Client: The target is a TUDOR domain-containing hypervirulence associated protein from Deinococcus: MALKVGDHVKWKSHGGEARGRVVQVAHTDGEVGGFHYRASRDDPRSIVELQDGKHAAHTGEALTKVE

The starting antibody Fv, numbered sequentially along each chain, is: VH: EVKLVESGEGLVKPGGSLKLSCAASGFNFSDSDMSWVRQTPEKRLDWVAYIEYVGWFIYYADTVKGRFTISRDNARNTLYLQMSSLKSEDTAMYYCTRRRLTDTSIFLDVWGTGTTVTVSS VL: DIVMTQSQKFMSTSVGDRVSVTCKASQNLYNYLAWYQQKSGQSPKVVIYSNSNRHSGVPDRFTGSGSGTDFTLTISNVQSEDLAEYFCHQTLNFPYTFGGGTKLEIK

Backbone model:
């Protein structure tokens, strides 16, 4: 399932279900919030804005789109 | 044409209350994340509050938390800011803003015309 | 909170000159930096987003540059209509903070 900027998503985290908003789909390596992530055209990373306004990188497989 | 128009300006005493409204037109308001940003008399811009398009996420600046409430009515294309326990430092021009998400960035792409709140004895 | 510092509060320049407005962030912003222009009596308008991308309708004499913590808005061939205050703004983390502004005067 392809995610795009603006998608509302959820995923499993240590404290239960977390939610966020996709604000970038990265196709190259990068860094967000002090976390280095690896990405490519074939294996992109979704940069997700969390409820506290911070950003985190996730694989698309880790995320579920919310209607 | 995309427009945001604020209303509810007022002169209030410290401890008073005021409700601001922002009427949106020319775009799909119910798909848009919104913020209030204020500009002090010294021209400093302070971000005040954020509400996500369905209302899942709401965030307040520490200086207004517990005193201000952001809300939205998607059926009426209107954003609100309920202000309580007003202080002199809340004196500012209040702008309604739309958050834009692109592939590469987040920014405030539409700003309203502003409405003035004055808090003085 | 991420602190945004614009050390120059006022700048004077002449039509046709090149001027640079600087902004320093207290941490790496990656691509989450924008520049806003505010003319007297008007609301702010975005001119640059994602560090260096011009917003629709912004003349190409406006250039954003920089990375990490150091950012610059450069206006080449300054025109009289560029008289305004300029603010940098970060959207990496809430609260989304602004620089203190730089007022550009055309002499």
């Amino acid at each position: 399932m392809a995610l795009k900027v603006g998608d509302h998503v959820k995923w499993k985290s240590h404290g239960g279900e977390a939610r966020g908003r996709v604000v970038q789909v990265a196709h190259t390596d990068g860094e967000v919030g002090g976390f280095h992530y690896r990405a490519s055209r074939d294996d992109p990373r979704s940069i997700v804005e969390l409820q506290d306004g911070k950003h985190a990188a996730h694989t698309g497989e880790a995320l579920t789109k919310v209607e | 044409e995309v427009k945001l128009v604020e209303s509810g300006e007022g002169l209030v005493k410290p401890g008073g209350s005021l409700k601001l409204s922002c009427a949106a037109s020319g775009f799909n308001f119910s798909d848009s994340d919104m913020s209030w940003v204020r500009q002090t008399p010294e021209k400093r811009l302070d971000w005040v509050a954020y509400i996500e398009y369905v209302g899942w996420f709401i965030y307040y600046a520490d200086t207004v938390k517990g005193r201000f409430t952001i809300s939205r009515d998607n059926a009426r294309n209107t954003l609100y800011l309920q202000m309580s326990s007003l202080k002199s430092e809340d004196t500012a021009m209040y702008y309604c803003t739309r958050r834009r998400l692109t592939d590469t960035s987040i920014f405030l792409d539409v700003w309203g015309t502003g409405t003035t709140v004055t808090v003085s004895s | 909170d991420i602190v945004m510092t614009q050390s120059q509060k006022f700048m004077s320049t002449s039509v046709g000159d090149r001027v640079s407005v600087t902004c320093k962030a207290s941490q790496n912003l990656y691509n989450y930096l924008a520049w806003y222009q505010q003319k007297s009596g008007q609301s702010p308008k975005v001119v640059i987003y994602s560090n260096s991308n011009r917003h629709s309708g912004v003349p190409d004499r406006f250039t954003g540059s920089g990375s990490g913590t150091d950012f610059t808005l450069t206006i080449s061939n300054v025109q009289s209509e560029d008289l305004a205050e300029y603010f940098c703004h970060q959207t990496l983390n809430f609260p989304y903070t602004f620089g203190g502004g730089t007022k550009l005067e055309i002499k």

Where does it sit?

Consultant: Mostly on target strands bearing H8, R21, V23, E49 and H55, and on neighboring loops. VH D33 pairs with R21, VH R99 with E49, and VL Y32 rests against H55. All structures and binding effects here come from computation, with nothing measured.

Client: True or false: L to N at VL position 92 would outperform the start.

Consultant: True, it is predicted to. This CDR-L3 residue gives up a backbone hydrogen bond to target H55, but VH E52 gains a salt bridge to target R21, so the benefit may be indirect. This variant becomes the parent, the design carried forward.

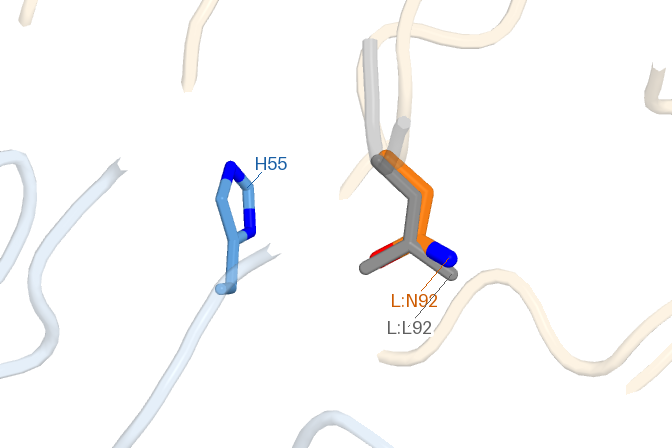
L to N at VL position 92 near H55, with the old side chain gray, the new orange and target residues blue. The close-ups each come from a single predicted structure, whose polar contacts are dashed; a bond that most other predictions lack is treated as absent in the text.

Client: Is T to I at VH position 104 harmful or helpful?

Consultant: Very harmful, the predictions say. The CDR-H3 threonine only grazes target Q24, yet isoleucine leaves no reliable pose. The loop may need something small or polar here.

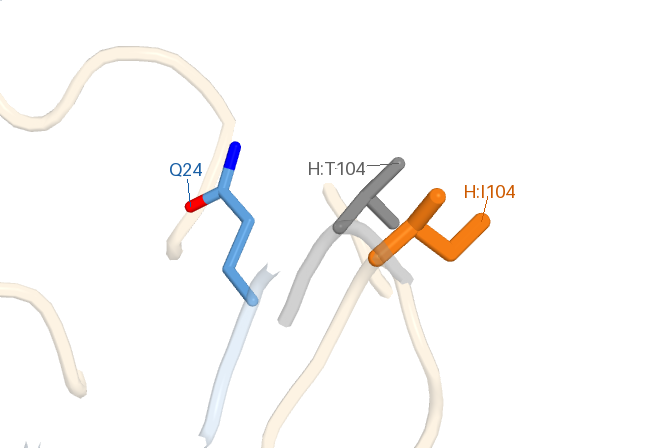
T to I at VH position 104, beside target Q24.

Client: Is it correct that T to H at VL position 91 beats the parent?

Consultant: Incorrect; it is predicted to underperform. Both residues just brush target H55 from CDR-L3, but VH E52 loses its hydrogen bond to target H8. The larger ring perhaps shifts the docking.

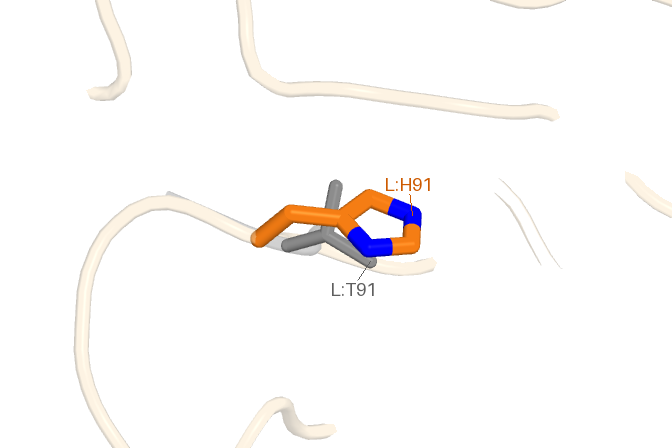
T to H at VL position 91.

Client: Does Y to S at VH position 53 weaken binding?

Consultant: No, predicted binding strengthens, and serine stays. Tyrosine lies against target H8 and R21, which serine hardly reaches. VH V54 now meets H8 and VH F57 meets target R19, suggesting that less bulk lets CDR-H2 settle.

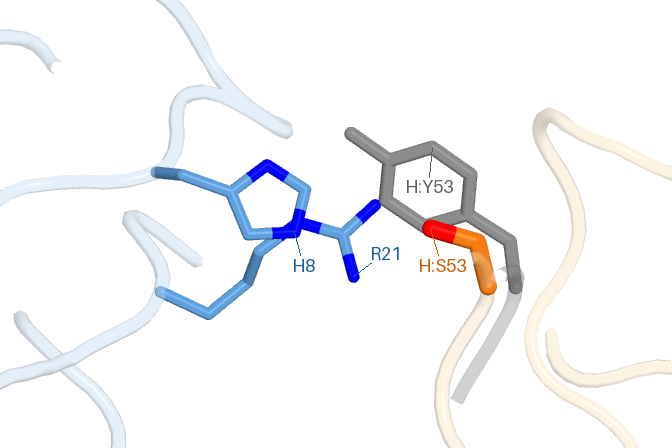
Y to S at VH position 53, with target H8 and R21.

Client: Is binding worse or better with S to H at that position?

Consultant: Much worse, as modelled. Histidine adds a hydrogen bond to target R21, but VH V54 comes off target H8. Restoring a ring seems to cost more than the bond earns.

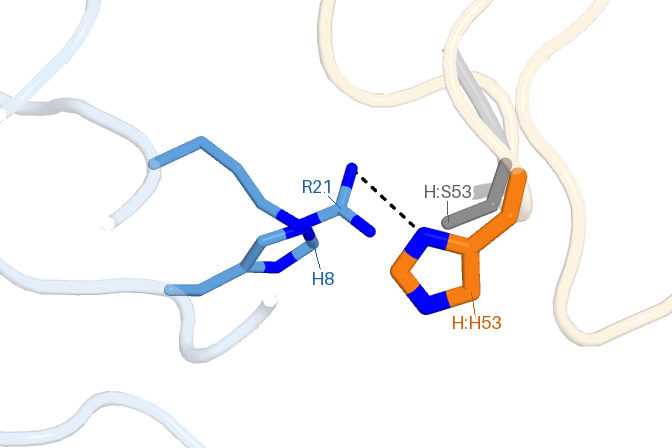
S to H at VH position 53, with target H8 and R21.

Client: Weaker or stronger with T to H at VH position 102?

Consultant: Far weaker, by prediction. Either CDR-H3 residue skims target V5 and V23, while VL N93 loses its hydrogen bond to the target K54 backbone and VL F94 leaves target E49. Extra bulk may tilt the Fv.

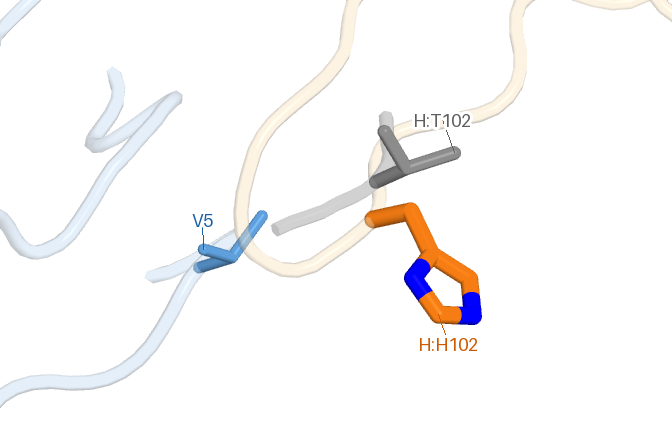
T to H at VH position 102, near target V5.

Client: True or false: W to N at VH position 56 would improve on the parent.

Consultant: False; it is expected to fall far short. Tryptophan covers target H8, R19 and V66 from CDR-H2, and with asparagine the pose becomes uncertain. It is probably too short for this patch.

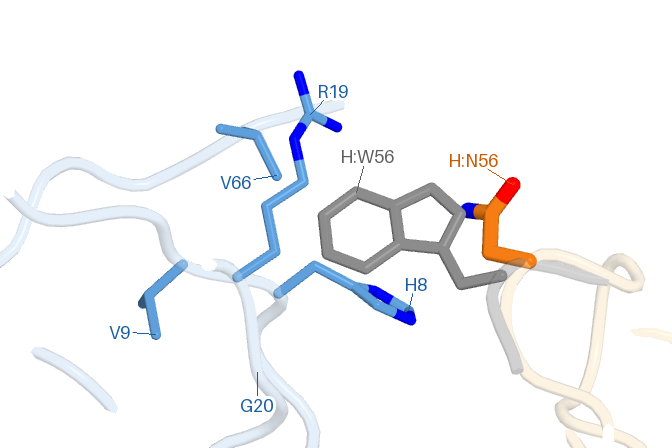
W to N at VH position 56, with target H8, R19 and V66.

Client: Does S to G at VH position 53 help or harm?

Consultant: The prediction shows considerable harm. Serine's light touch on target H8 and R21 disappears, and glycine may loosen the loop. This position seems to want a small side chain, though more than none.

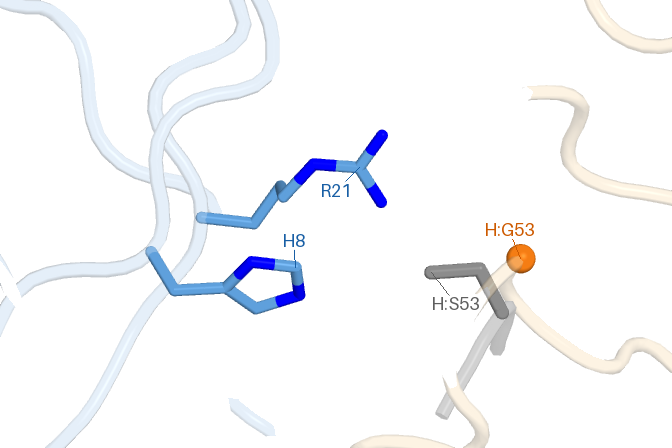
S to G at VH position 53, with target H8 and R21.

Client: Would it be correct to say Y to N at VL position 32 outperforms the parent?

Consultant: No, it is predicted to do far worse. Asparagine cannot hold tyrosine's contact with target H55, and its CDR-L1 neighbor VL Y30 loses target V32, G33 and G34. The ring likely supports the whole loop.

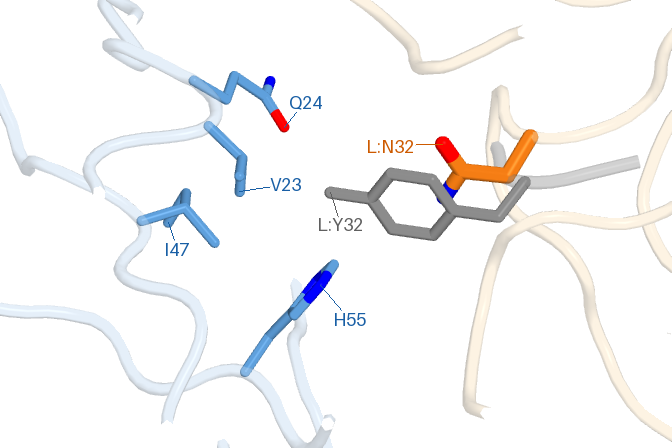
Y to N at VL position 32, near target Q24 and H55.

Client: Does Y to H there weaken binding?

Consultant: Yes, in the prediction, though less severely. Histidine still lies against target H55, but VL Y30 slips off target G33. A smaller ring appears to be only a partial substitute.

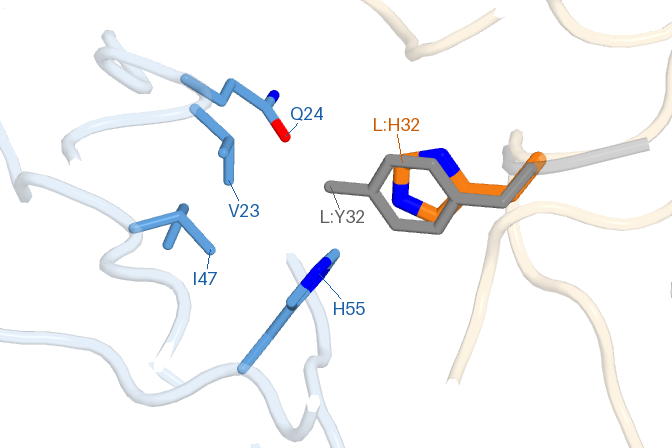
Y to H at VL position 32, near target Q24 and H55.

Client: Is binding worse or better with D to Q at VH position 33?

Consultant: Predicted binding is far worse. The CDR-H1 aspartate forms a salt bridge with target R21, and neutral glutamine yields no dependable pose. The charge probably matters all the more because positive VH R99 sits near that arginine.

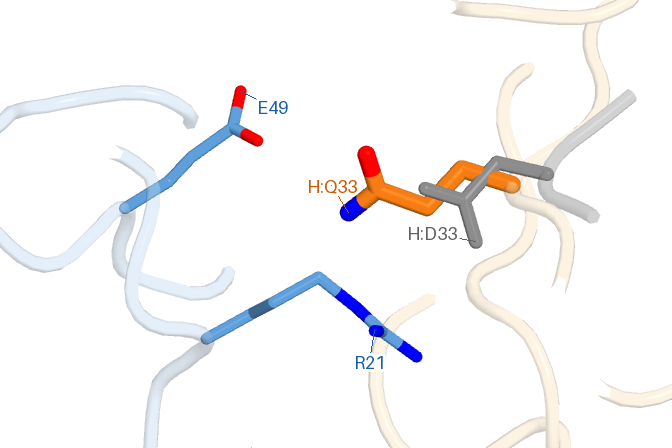
D to Q at VH position 33, with target R21 and E49.

Client: Weaker or stronger with N to T at VL position 92?

Consultant: Neither, as computed, so asparagine remains. Both make glancing contact with target H55. VL Y30 loses its hold on target V32 through G34, and the contacts do not explain why that costs so little.

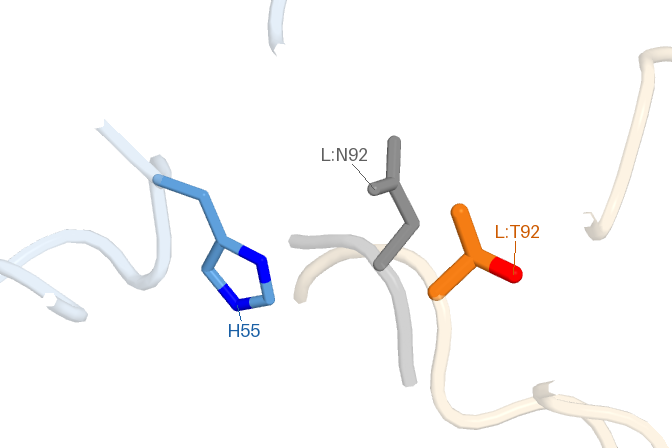
N to T at VL position 92, beside target H55.

Client: True or false: N to Q at VL position 93 would outperform the parent.

Consultant: True, by prediction, and it carries forward. Glutamine still rests on target K54, without asparagine's hydrogen bond to its backbone. Next door, VL F94 gains contact with target Q51 and a backbone-to-backbone hydrogen bond with D52, which may seat CDR-L3 better.

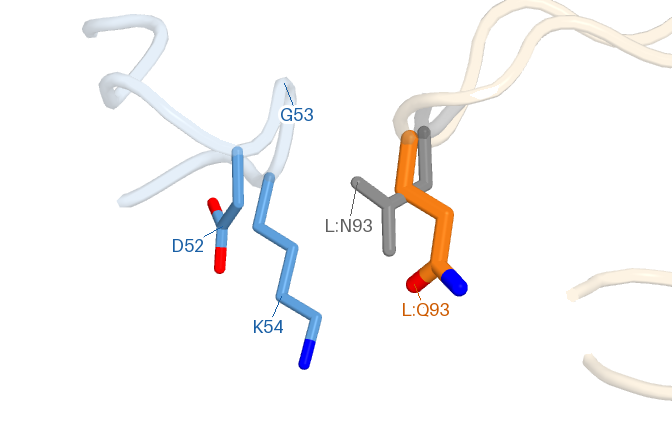
N to Q at VL position 93, with target D52, G53 and K54.

Client: Are Y to F at VH position 50 and W to R at VH position 56, together, harmful or helpful?

Consultant: Helpful, the modelling suggests, and both join the parent. Position 50 loses a faint contact with target E49. Arginine gives up target R19 and V66 but lies against H8 and hydrogen-bonds to it, so a long side chain may serve without being aromatic. Neither mutation can be credited alone.

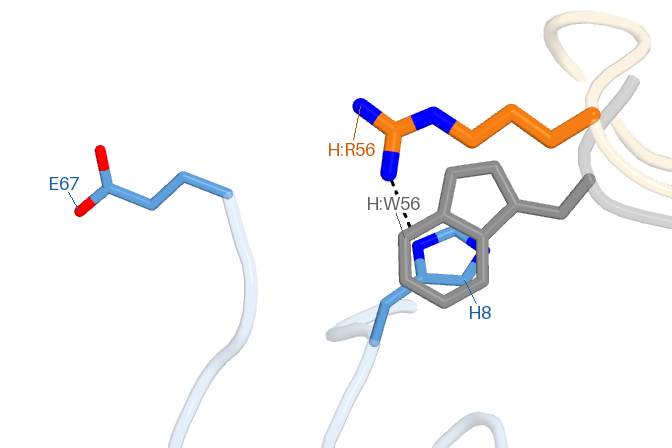
W to R at VH position 56 near target H8 and E67, with the earlier binder overlaid on the variant's pose.

Client: Is it correct that T to D at VL position 91 beats the parent?

Consultant: Incorrect; its predicted binding is much poorer. Contact with target H55 stays marginal, but VH D103 and T104 lose their backbone hydrogen bonds to target Q24, and VH I106 leaves H55. Like histidine, aspartate may disturb the arrangement of nearby loops.

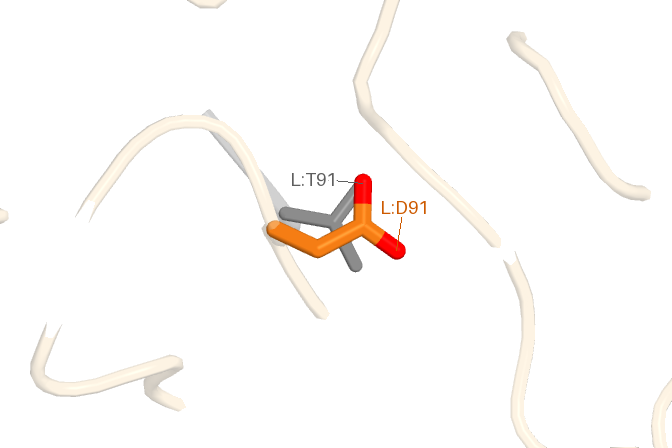
T to D at VL position 91.

Client: Does T to S at VH position 102 weaken binding?

Consultant: No, predicted binding looks unaffected, and the parent keeps threonine. Both only skirt target V23 and Q24. Removing a methyl seems tolerable where adding a ring is not.

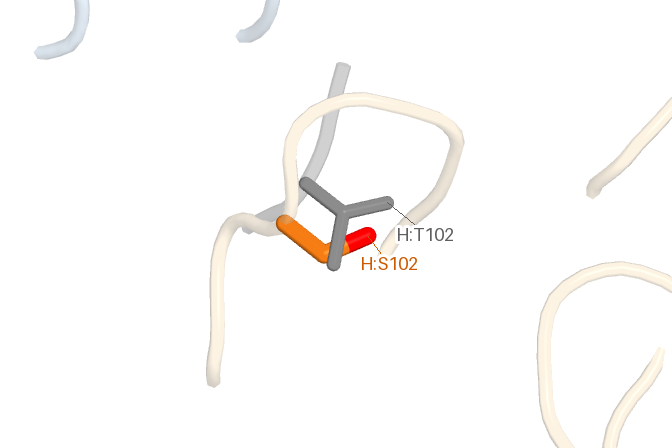
T to S at VH position 102.

Client: Is binding worse or better with N to R at VL position 28?

Consultant: Essentially unchanged in the prediction, so the mutation is not kept. Asparagine has no lasting target contact, whereas arginine reaches from CDR-L1 to form a salt bridge with target E31. Surrounding water may blunt such a peripheral pairing.

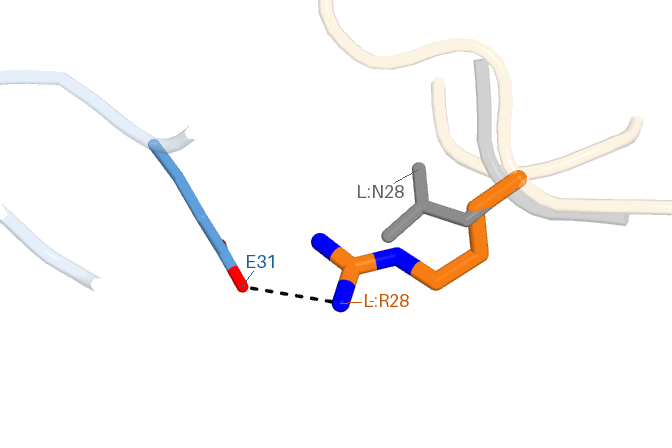
N to R at VL position 28, with target E31.

Client: Weaker or stronger with Y to F at VL position 32?

Consultant: Much weaker, as modelled. Phenylalanine keeps the packing against target Q24, V32 and H55, but lacks the hydrogen bond tyrosine makes to Q24 in this parent. VH D103 loses its bond to Q24 too, suggesting that the hydroxyl helps organize this spot.

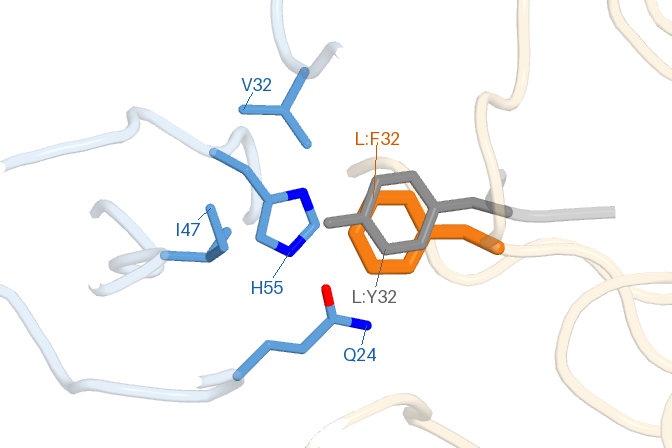
Y to F at VL position 32, with target Q24, V32, I47 and H55.

Client: Which design comes out best?

Consultant: The parent from the double-mutation round, with a confidently modelled interface and far better predicted binding than the start. It carries VH F50, S53 and R56, plus VL N92 and Q93: VH: EVKLVESGEGLVKPGGSLKLSCAASGFNFSDSDMSWVRQTPEKRLDWVAFIESVGRFIYYADTVKGRFTISRDNARNTLYLQMSSLKSEDTAMYYCTRRRLTDTSIFLDVWGTGTTVTVSS VL: DIVMTQSQKFMSTSVGDRVSVTCKASQNLYNYLAWYQQKSGQSPKVVIYSNSNRHSGVPDRFTGSGSGTDFTLTISNVQSEDLAEYFCHQTNQFPYTFGGGTKLEIK

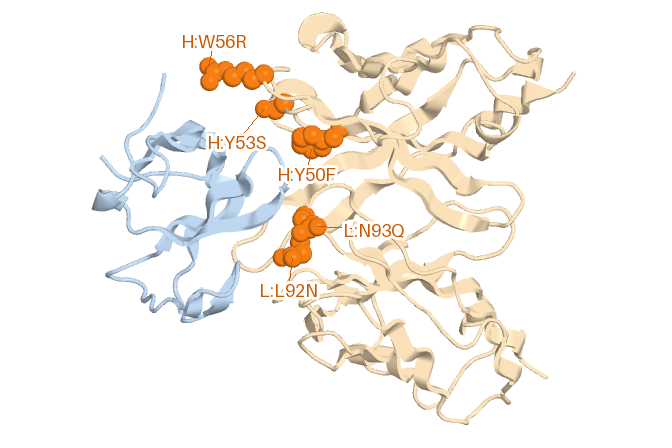
The final complex, target pale blue and binder pale orange, with side chains that differ from the start as orange spheres.

Client: What does this target want from a binder?

Consultant: The predictions favor complementary charges: VH D33 and E52 against target R21, and VH R99 against E49. Target Q24 takes hydrogen bonds from the CDR-H3 backbone and from VL Y32, which appears to need both ring and hydroxyl. VH L101 and I106 give hydrophobic cover to target V23, while aromatic VL Y30 and F94 lie along target E31 to G34 and Q51 to G53.

They also favor a large side chain at VH 56 to reach target H8, serine at VH 53, glutamine at VL 93, and small, neutral polar residues at VH 102, VH 104, VL 91 and VL 92. They argue against neutralizing VH 33, putting a ring or glycine at VH 53, and crowding positions that seem hardly to touch the target. An added hydrogen bond or salt bridge does not by itself improve predicted binding.